# Reading an antibody interface with ribosomal protein bS6

The starting design is an antibody Fv that lies across the strands and neighboring loops of small ribosomal subunit protein bS6 from Staphylococcus aureus. All structures and outcomes here are computed, and none has been measured.

Target sequence: MRTYEVMYIVRPNIEEDAKKALVERFNGILATEGAEVLEAKDWGKRRLAYEINDFKDGFYNIVRVKSDNNKATDEFQRLAKISDDIIRYMVIREDEDK

Starting design: VH: QVQLQESGPGLVKPSETLSLTCTVSGFSVSDYDLHWVRQAPGKGLEWLGVITTSGKTYYNTPFTSRLTISVDTSKNQFSLKLSSVTAADTAVYYCARDVNSSLRHWGQGTLVTVSS VL: EIVLTQSPDFQSVTPKEKVTITCRASQSVGRFLHWYQQKPDQSPKLLIKHATWLNSGIPSRFSGSGSGTDFTLTINSLEAEDAATYYCQQHASAPLTFGQGTKLEIK

H: and L: mark the antibody's heavy and light chains, and target residues have no prefix. Numbering is sequential along each chain.

The target's Tyr50 sits among residues from both chains and hydrogen-bonds to H:Asp33 and H:Asp98. CDR-H3 covers a hydrophobic patch formed by Met7, Met90 and Ile92, while the light chain rests against Trp43, Arg46 and Tyr60. Each design is made from, and compared with, the best so far, called the baseline.

## Design 1

Problem: In CDR-H3, H:Asn100 hydrogen-bonds to Glu5 and touches Met7 and Met90. What does H:Asn100→Met do?

Solution: Predicted binding is stronger, and this becomes the baseline. Methionine gives up the hydrogen bond but lies against Glu5, Val6, Met7 and Met90. A flexible nonpolar side chain probably suits this largely hydrophobic surface better than an amide.

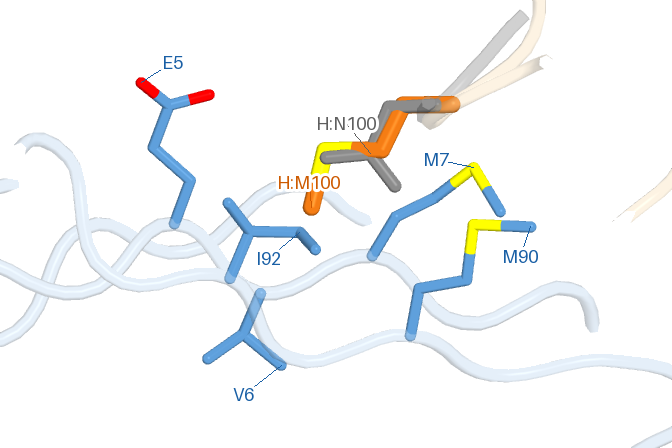
H:Asn100→Met beside Glu5, Val6, Met7, Met90 and Ile92, with the old side chain gray, the new one orange and target residues blue. Each close-up shows one of several predicted models, with close polar atoms joined by dashes; a bond that most other predictions lack is treated as absent in the text.

## Design 2

Problem: H:His35 in CDR-H1 grazes Tyr50, and L:Ala92 in CDR-L3 skims Arg47, Leu48 and Ala49. How do H:His35→Leu and L:Ala92→Leu fare together?

Solution: The pair is computed to be unfavorable and is dropped. L:Leu92 meets Arg47 and forms a backbone hydrogen bond with Ala49, while H:Leu35 remains marginal. H:Asp33 loses its hold on Tyr50, which may outweigh the gains.

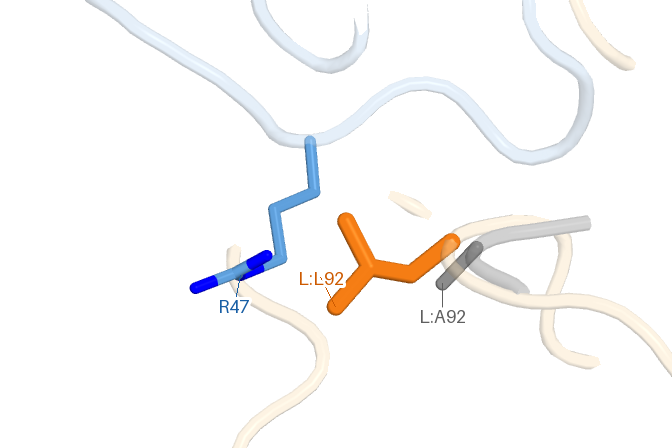
L:Ala92→Leu beside Arg47.

## Design 3

Problem: H:Tyr32 in CDR-H1 rests on Met90 and Ile92, and L:Ala92 still skims the Arg47 loop. What follows from H:Tyr32→Met with L:Ala92→Glu?

Solution: Predicted binding is slightly weaker, so the baseline stands. L:Glu92 forms a salt bridge with Arg46, but H:Met32 reaches only Met90, and L:Trp53 leaves Arg64. Lost packing may offset the new charge pair.

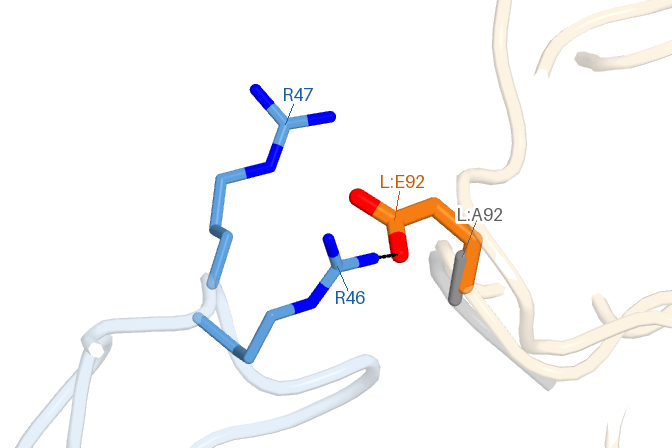
L:Ala92→Glu near Arg46 and Arg47.

## Design 4

Problem: H:Met100 touches Glu5, Val6, Met7 and Met90, while L:Phe32 in CDR-L1 leans on Arg46 and Tyr60. What happens with H:Met100→Asn and L:Phe32→Pro?

Solution: The combination is predicted to be neutral and is not kept. H:Asn100 retains Met7 and Met90, and L:Pro32 only brushes Arg46. New hydrogen bonds, from H:Ser101 to Tyr60 and from the L:Ser28 backbone to Arg47, may compensate.

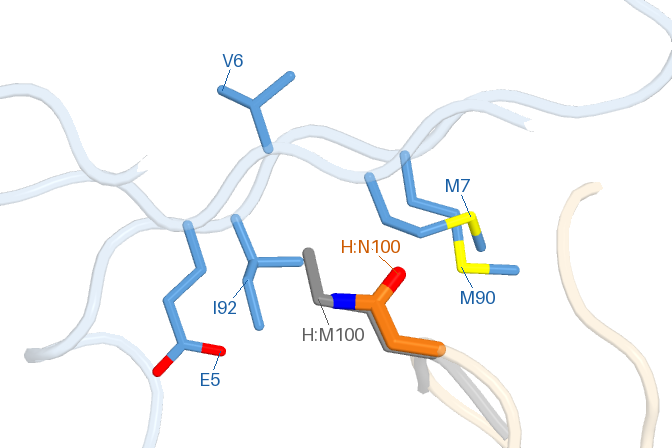
H:Met100→Asn with Glu5, Val6, Met7, Met90 and Ile92.

## Design 5

Problem: L:Ala94 in CDR-L3 shares a backbone-to-backbone hydrogen bond with Ala49. What is the effect of L:Ala94→Gly?

Solution: The calculation disfavors it, and alanine stays. The backbone bond survives, but contacts shift elsewhere, and H:Tyr58 loses its hydrogen bond to the Glu51 backbone. Glycine's flexibility may make the loop costlier to hold in place.

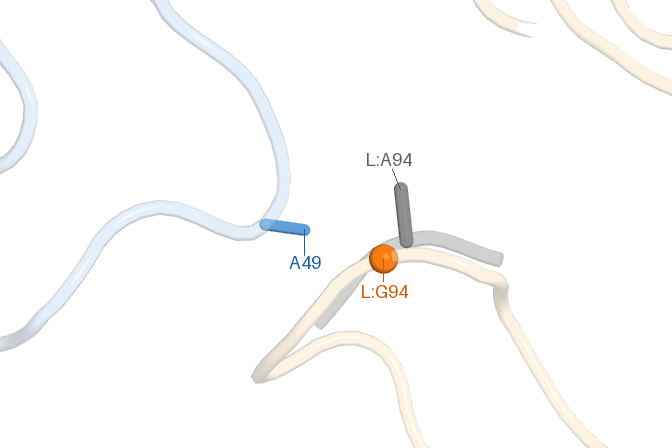
L:Ala94→Gly beside Ala49.

## Design 6

Problem: L:Val29 in CDR-L1 has no lasting target contact, and L:Ser93 in CDR-L3 just brushes Ala49. What do L:Val29→Asp and L:Ser93→Asp bring?

Solution: They are predicted to boost binding, and both enter the baseline. L:Asp93 forms a salt bridge with Arg47, H:Ser101 hydrogen-bonds to Tyr60, and L:Asp29 stays out of steady contact. Negative charge plausibly complements Arg46 and Arg47, though neither mutation can be credited alone.

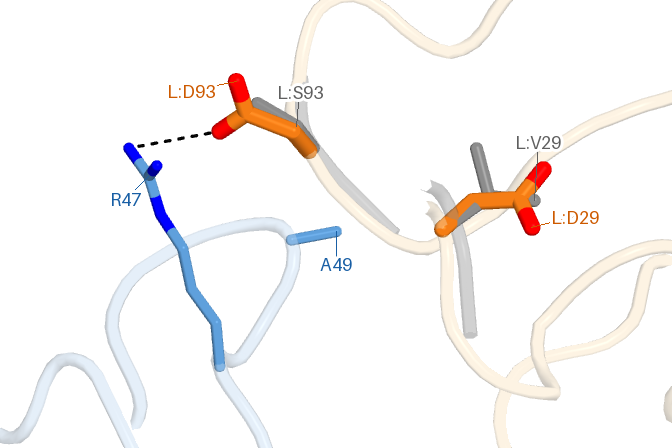
L:Ser93→Asp and L:Val29→Asp, shown with Arg47 and Ala49.

## Design 7

Problem: H:His35 grazes Tyr50, while H:Tyr58 in CDR-H2 presses against it. Where do H:His35→Ile and H:Tyr58→Arg lead?

Solution: This design is predicted to be deleterious and is set aside. H:Ile35 makes no steady contact, and H:Arg58 only skims Ala49. Removing an aromatic neighbor of Tyr50 is a likely cost, although the two effects cannot be separated.

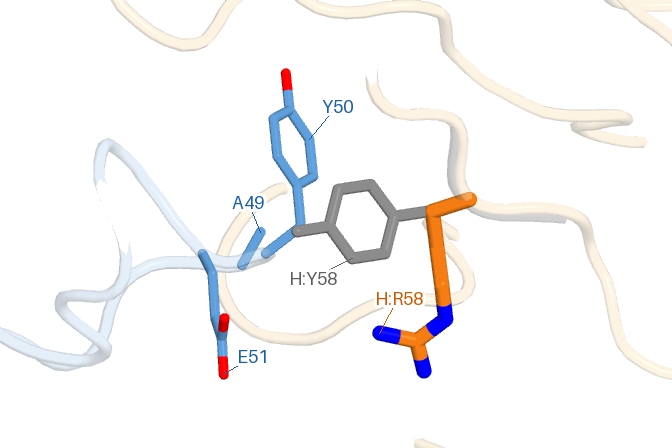
H:Tyr58→Arg near Ala49, Tyr50 and Glu51.

## Design 8

Problem: L:Ala94, now next to L:Asp93, still bonds to the Ala49 backbone. How does L:Ala94→Gly behave in this setting?

Solution: It is predicted to diminish binding, leaving the baseline unchanged. This time the backbone bond disappears, and H:Met100 also loses Met90. A looser CDR-L3 is again a reasonable inference.

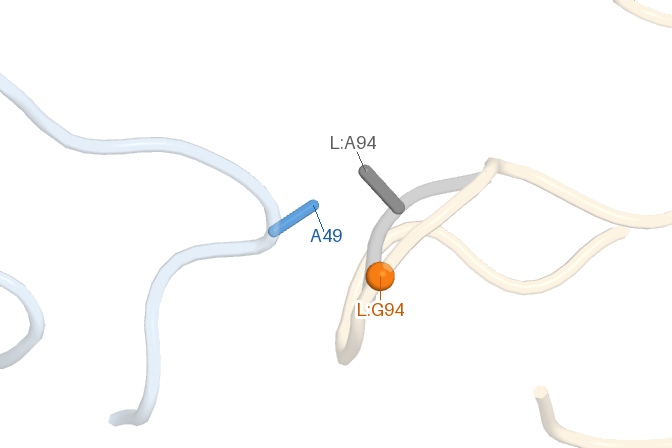
L:Ala94→Gly next to Ala49.

## Design 9

Problem: In CDR-H3, H:Val99 touches Ile92 and H:Ser101 hydrogen-bonds to Tyr60. What comes of H:Val99→Ala with H:Ser101→Glu?

Solution: The pair is favored by the calculation and carried forward. H:Ala99 still reaches Ile92, and H:Glu101 both hydrogen-bonds to Tyr60 and lies against it. Glutamate's longer reach may add packing while preserving the polar contact, but alanine could also contribute.

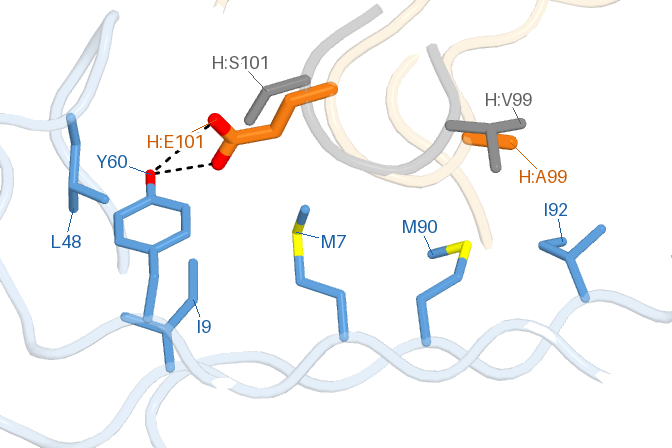
H:Ser101→Glu and H:Val99→Ala among target residues including Met7, Tyr60, Met90 and Ile92.

## Design 10

Problem: In the same loop, H:Arg97 forms a salt bridge with Glu96, and H:Ala99 meets Ile92. What about H:Arg97→Lys and H:Ala99→Leu?

Solution: The result is computed to be slightly unfavorable, and neither is kept. H:Leu99 still touches Ile92, but H:Lys97 loses the salt bridge. Lysine preserves the charge, yet may lack the reach and geometry that arginine offers Glu96.

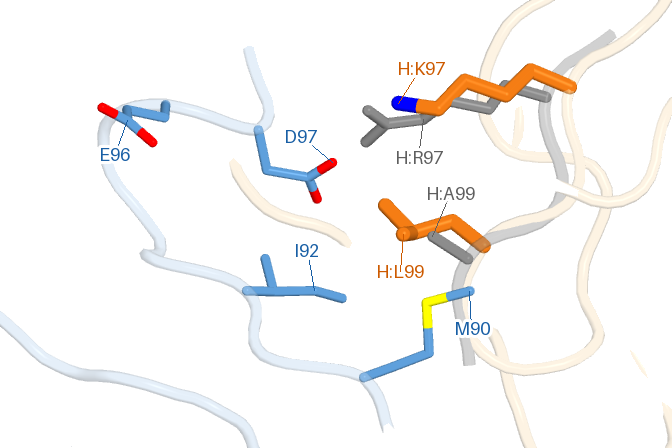
H:Ala99→Leu and H:Arg97→Lys with Met90, Ile92, Glu96 and Asp97.

## Design 11

Problem: H:Glu101 engages Tyr60, while L:Asp93 in this baseline only grazes Ala49. How do H:Glu101→Leu and L:Asp93→Tyr compare?

Solution: Predicted binding is far weaker, and both are discarded. H:Leu101 touches Met7 and Tyr60 but lacks the hydrogen bond, L:Tyr93 lies against Arg47, and H:Ala99 loses Ile92. Added packing apparently cannot replace the acidic groups, though which mutation costs more is unknown.

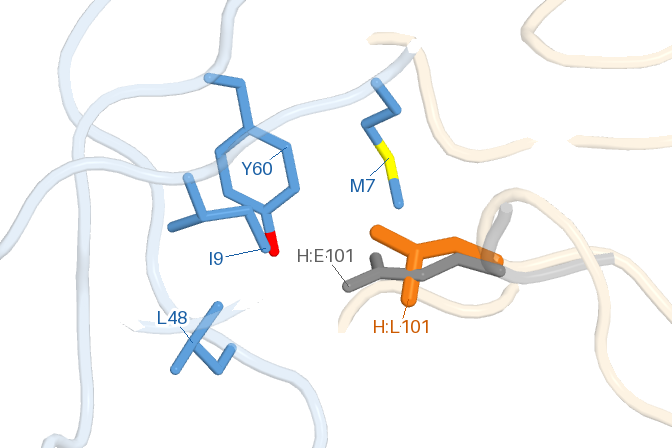
H:Glu101→Leu among Met7, Ile9, Leu48 and Tyr60.

## Design 12

Problem: H:Thr52 in CDR-H2 sits against Tyr50. What does H:Thr52→Ile do?

Solution: The mutation is predicted to be neutral, and threonine remains. Isoleucine touches Tyr50 too, suggesting that either branched side chain serves and the hydroxyl matters little.

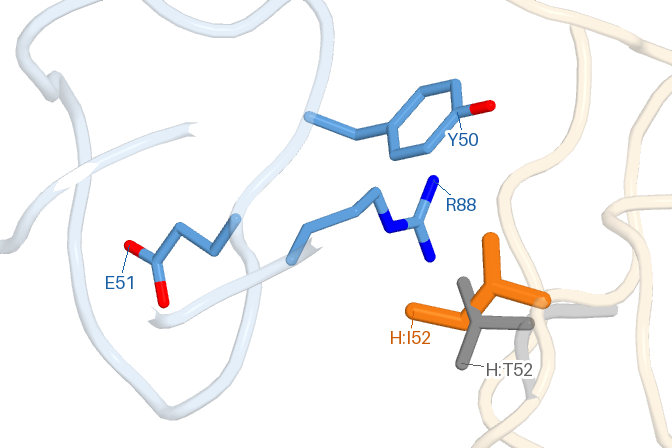
H:Thr52→Ile near Tyr50, Glu51 and Arg88.

## Design 13

Problem: L:Arg31 in CDR-L1 rests on Trp43, close to the like charge of Arg46, and L:Ala94 bonds to the Ala49 backbone. What results from L:Arg31→Gln with L:Ala94→Tyr?

Solution: Together they are predicted to diminish binding, so the baseline holds. L:Gln31 hydrogen-bonds to Arg46, and L:Tyr94 contacts Ala49 and Tyr50 without the backbone bond. H:Val50 loses Tyr50, and H:Tyr58 loses its bond to Glu51. The bulky ring may disturb this loop enough to outweigh any relief of repulsion.

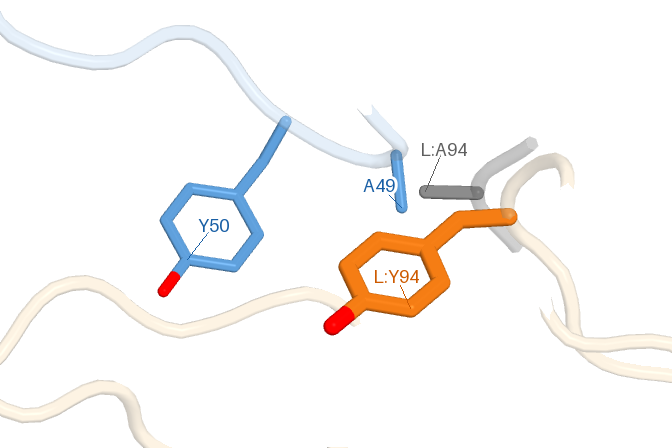
L:Ala94→Tyr beside Ala49 and Tyr50.

## Design 14

Problem: With H:Ala99 and H:Glu101 in place, L:Ala94 retains its backbone bond to Ala49. What does L:Ala94→Gly do here?

Solution: It is disfavored by the calculation and not adopted. Glycine only brushes Ala49, and L:Arg31 shifts from Trp43 to Arg46. Alanine's methyl group probably helps keep the loop in shape.

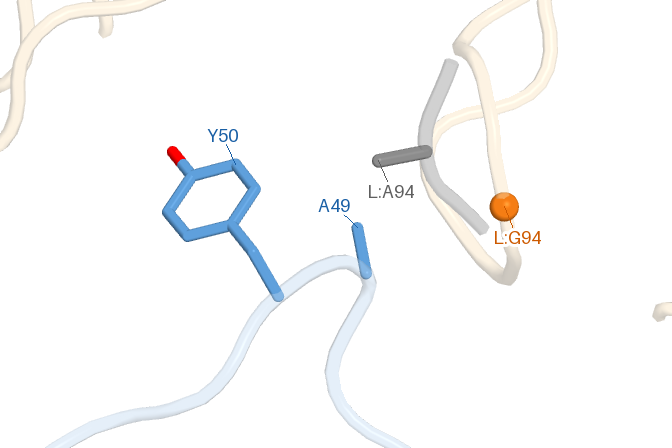
L:Ala94→Gly with Ala49 and Tyr50.

## What bS6 wants from a binder

Design 9 is the best overall, with a confidently modelled interface and far stronger predicted binding than the start. It carries H:Val99→Ala, H:Asn100→Met, H:Ser101→Glu, L:Val29→Asp and L:Ser93→Asp.

Final design: VH: QVQLQESGPGLVKPSETLSLTCTVSGFSVSDYDLHWVRQAPGKGLEWLGVITTSGKTYYNTPFTSRLTISVDTSKNQFSLKLSSVTAADTAVYYCARDAMESLRHWGQGTLVTVSS VL: EIVLTQSPDFQSVTPKEKVTITCRASQSDGRFLHWYQQKPDQSPKLLIKHATWLNSGIPSRFSGSGSGTDFTLTINSLEAEDAATYYCQQHADAPLTFGQGTKLEIK

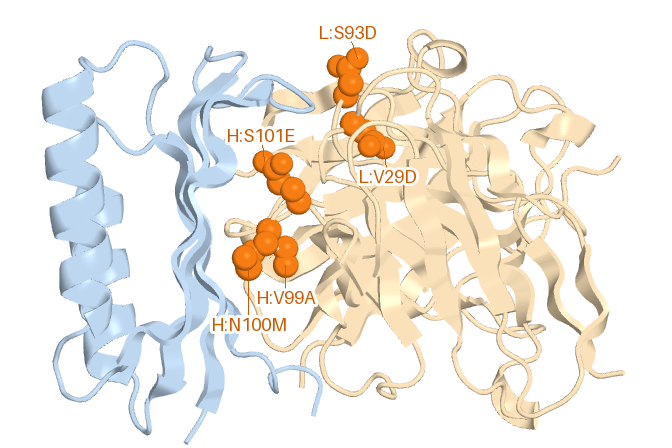
The final complex, with the target pale blue, the binder pale orange and side chains that differ from the start as orange spheres.

On the strands, the predictions favor nonpolar cover for Met7, Met90 and Ile92, supplied by H:Met100 alongside H:Tyr32 and H:Ala99. Nearby Tyr60 appears to suit a side chain that both packs and hydrogen-bonds, as H:Glu101 does.

In the loops, they favor keeping Tyr50 surrounded, with H:Asp33 as a polar partner and H:Tyr58 as an aromatic one, and retaining H:Arg97 opposite Glu96. L:Asp29 and L:Asp93 are favored as a pair, perhaps through overall charge, since the Arg47 salt bridge does not persist in the final model.

The most consistent preference is for alanine over glycine at L:94, opposite Ala49. Paired mutations also caution against a bulky ring there, and against trading H:Glu101 and L:Asp93 for hydrophobic residues. Across these designs, new contacts tend not to improve predicted binding when they come at the expense of the existing hold on Ala49 and Tyr50.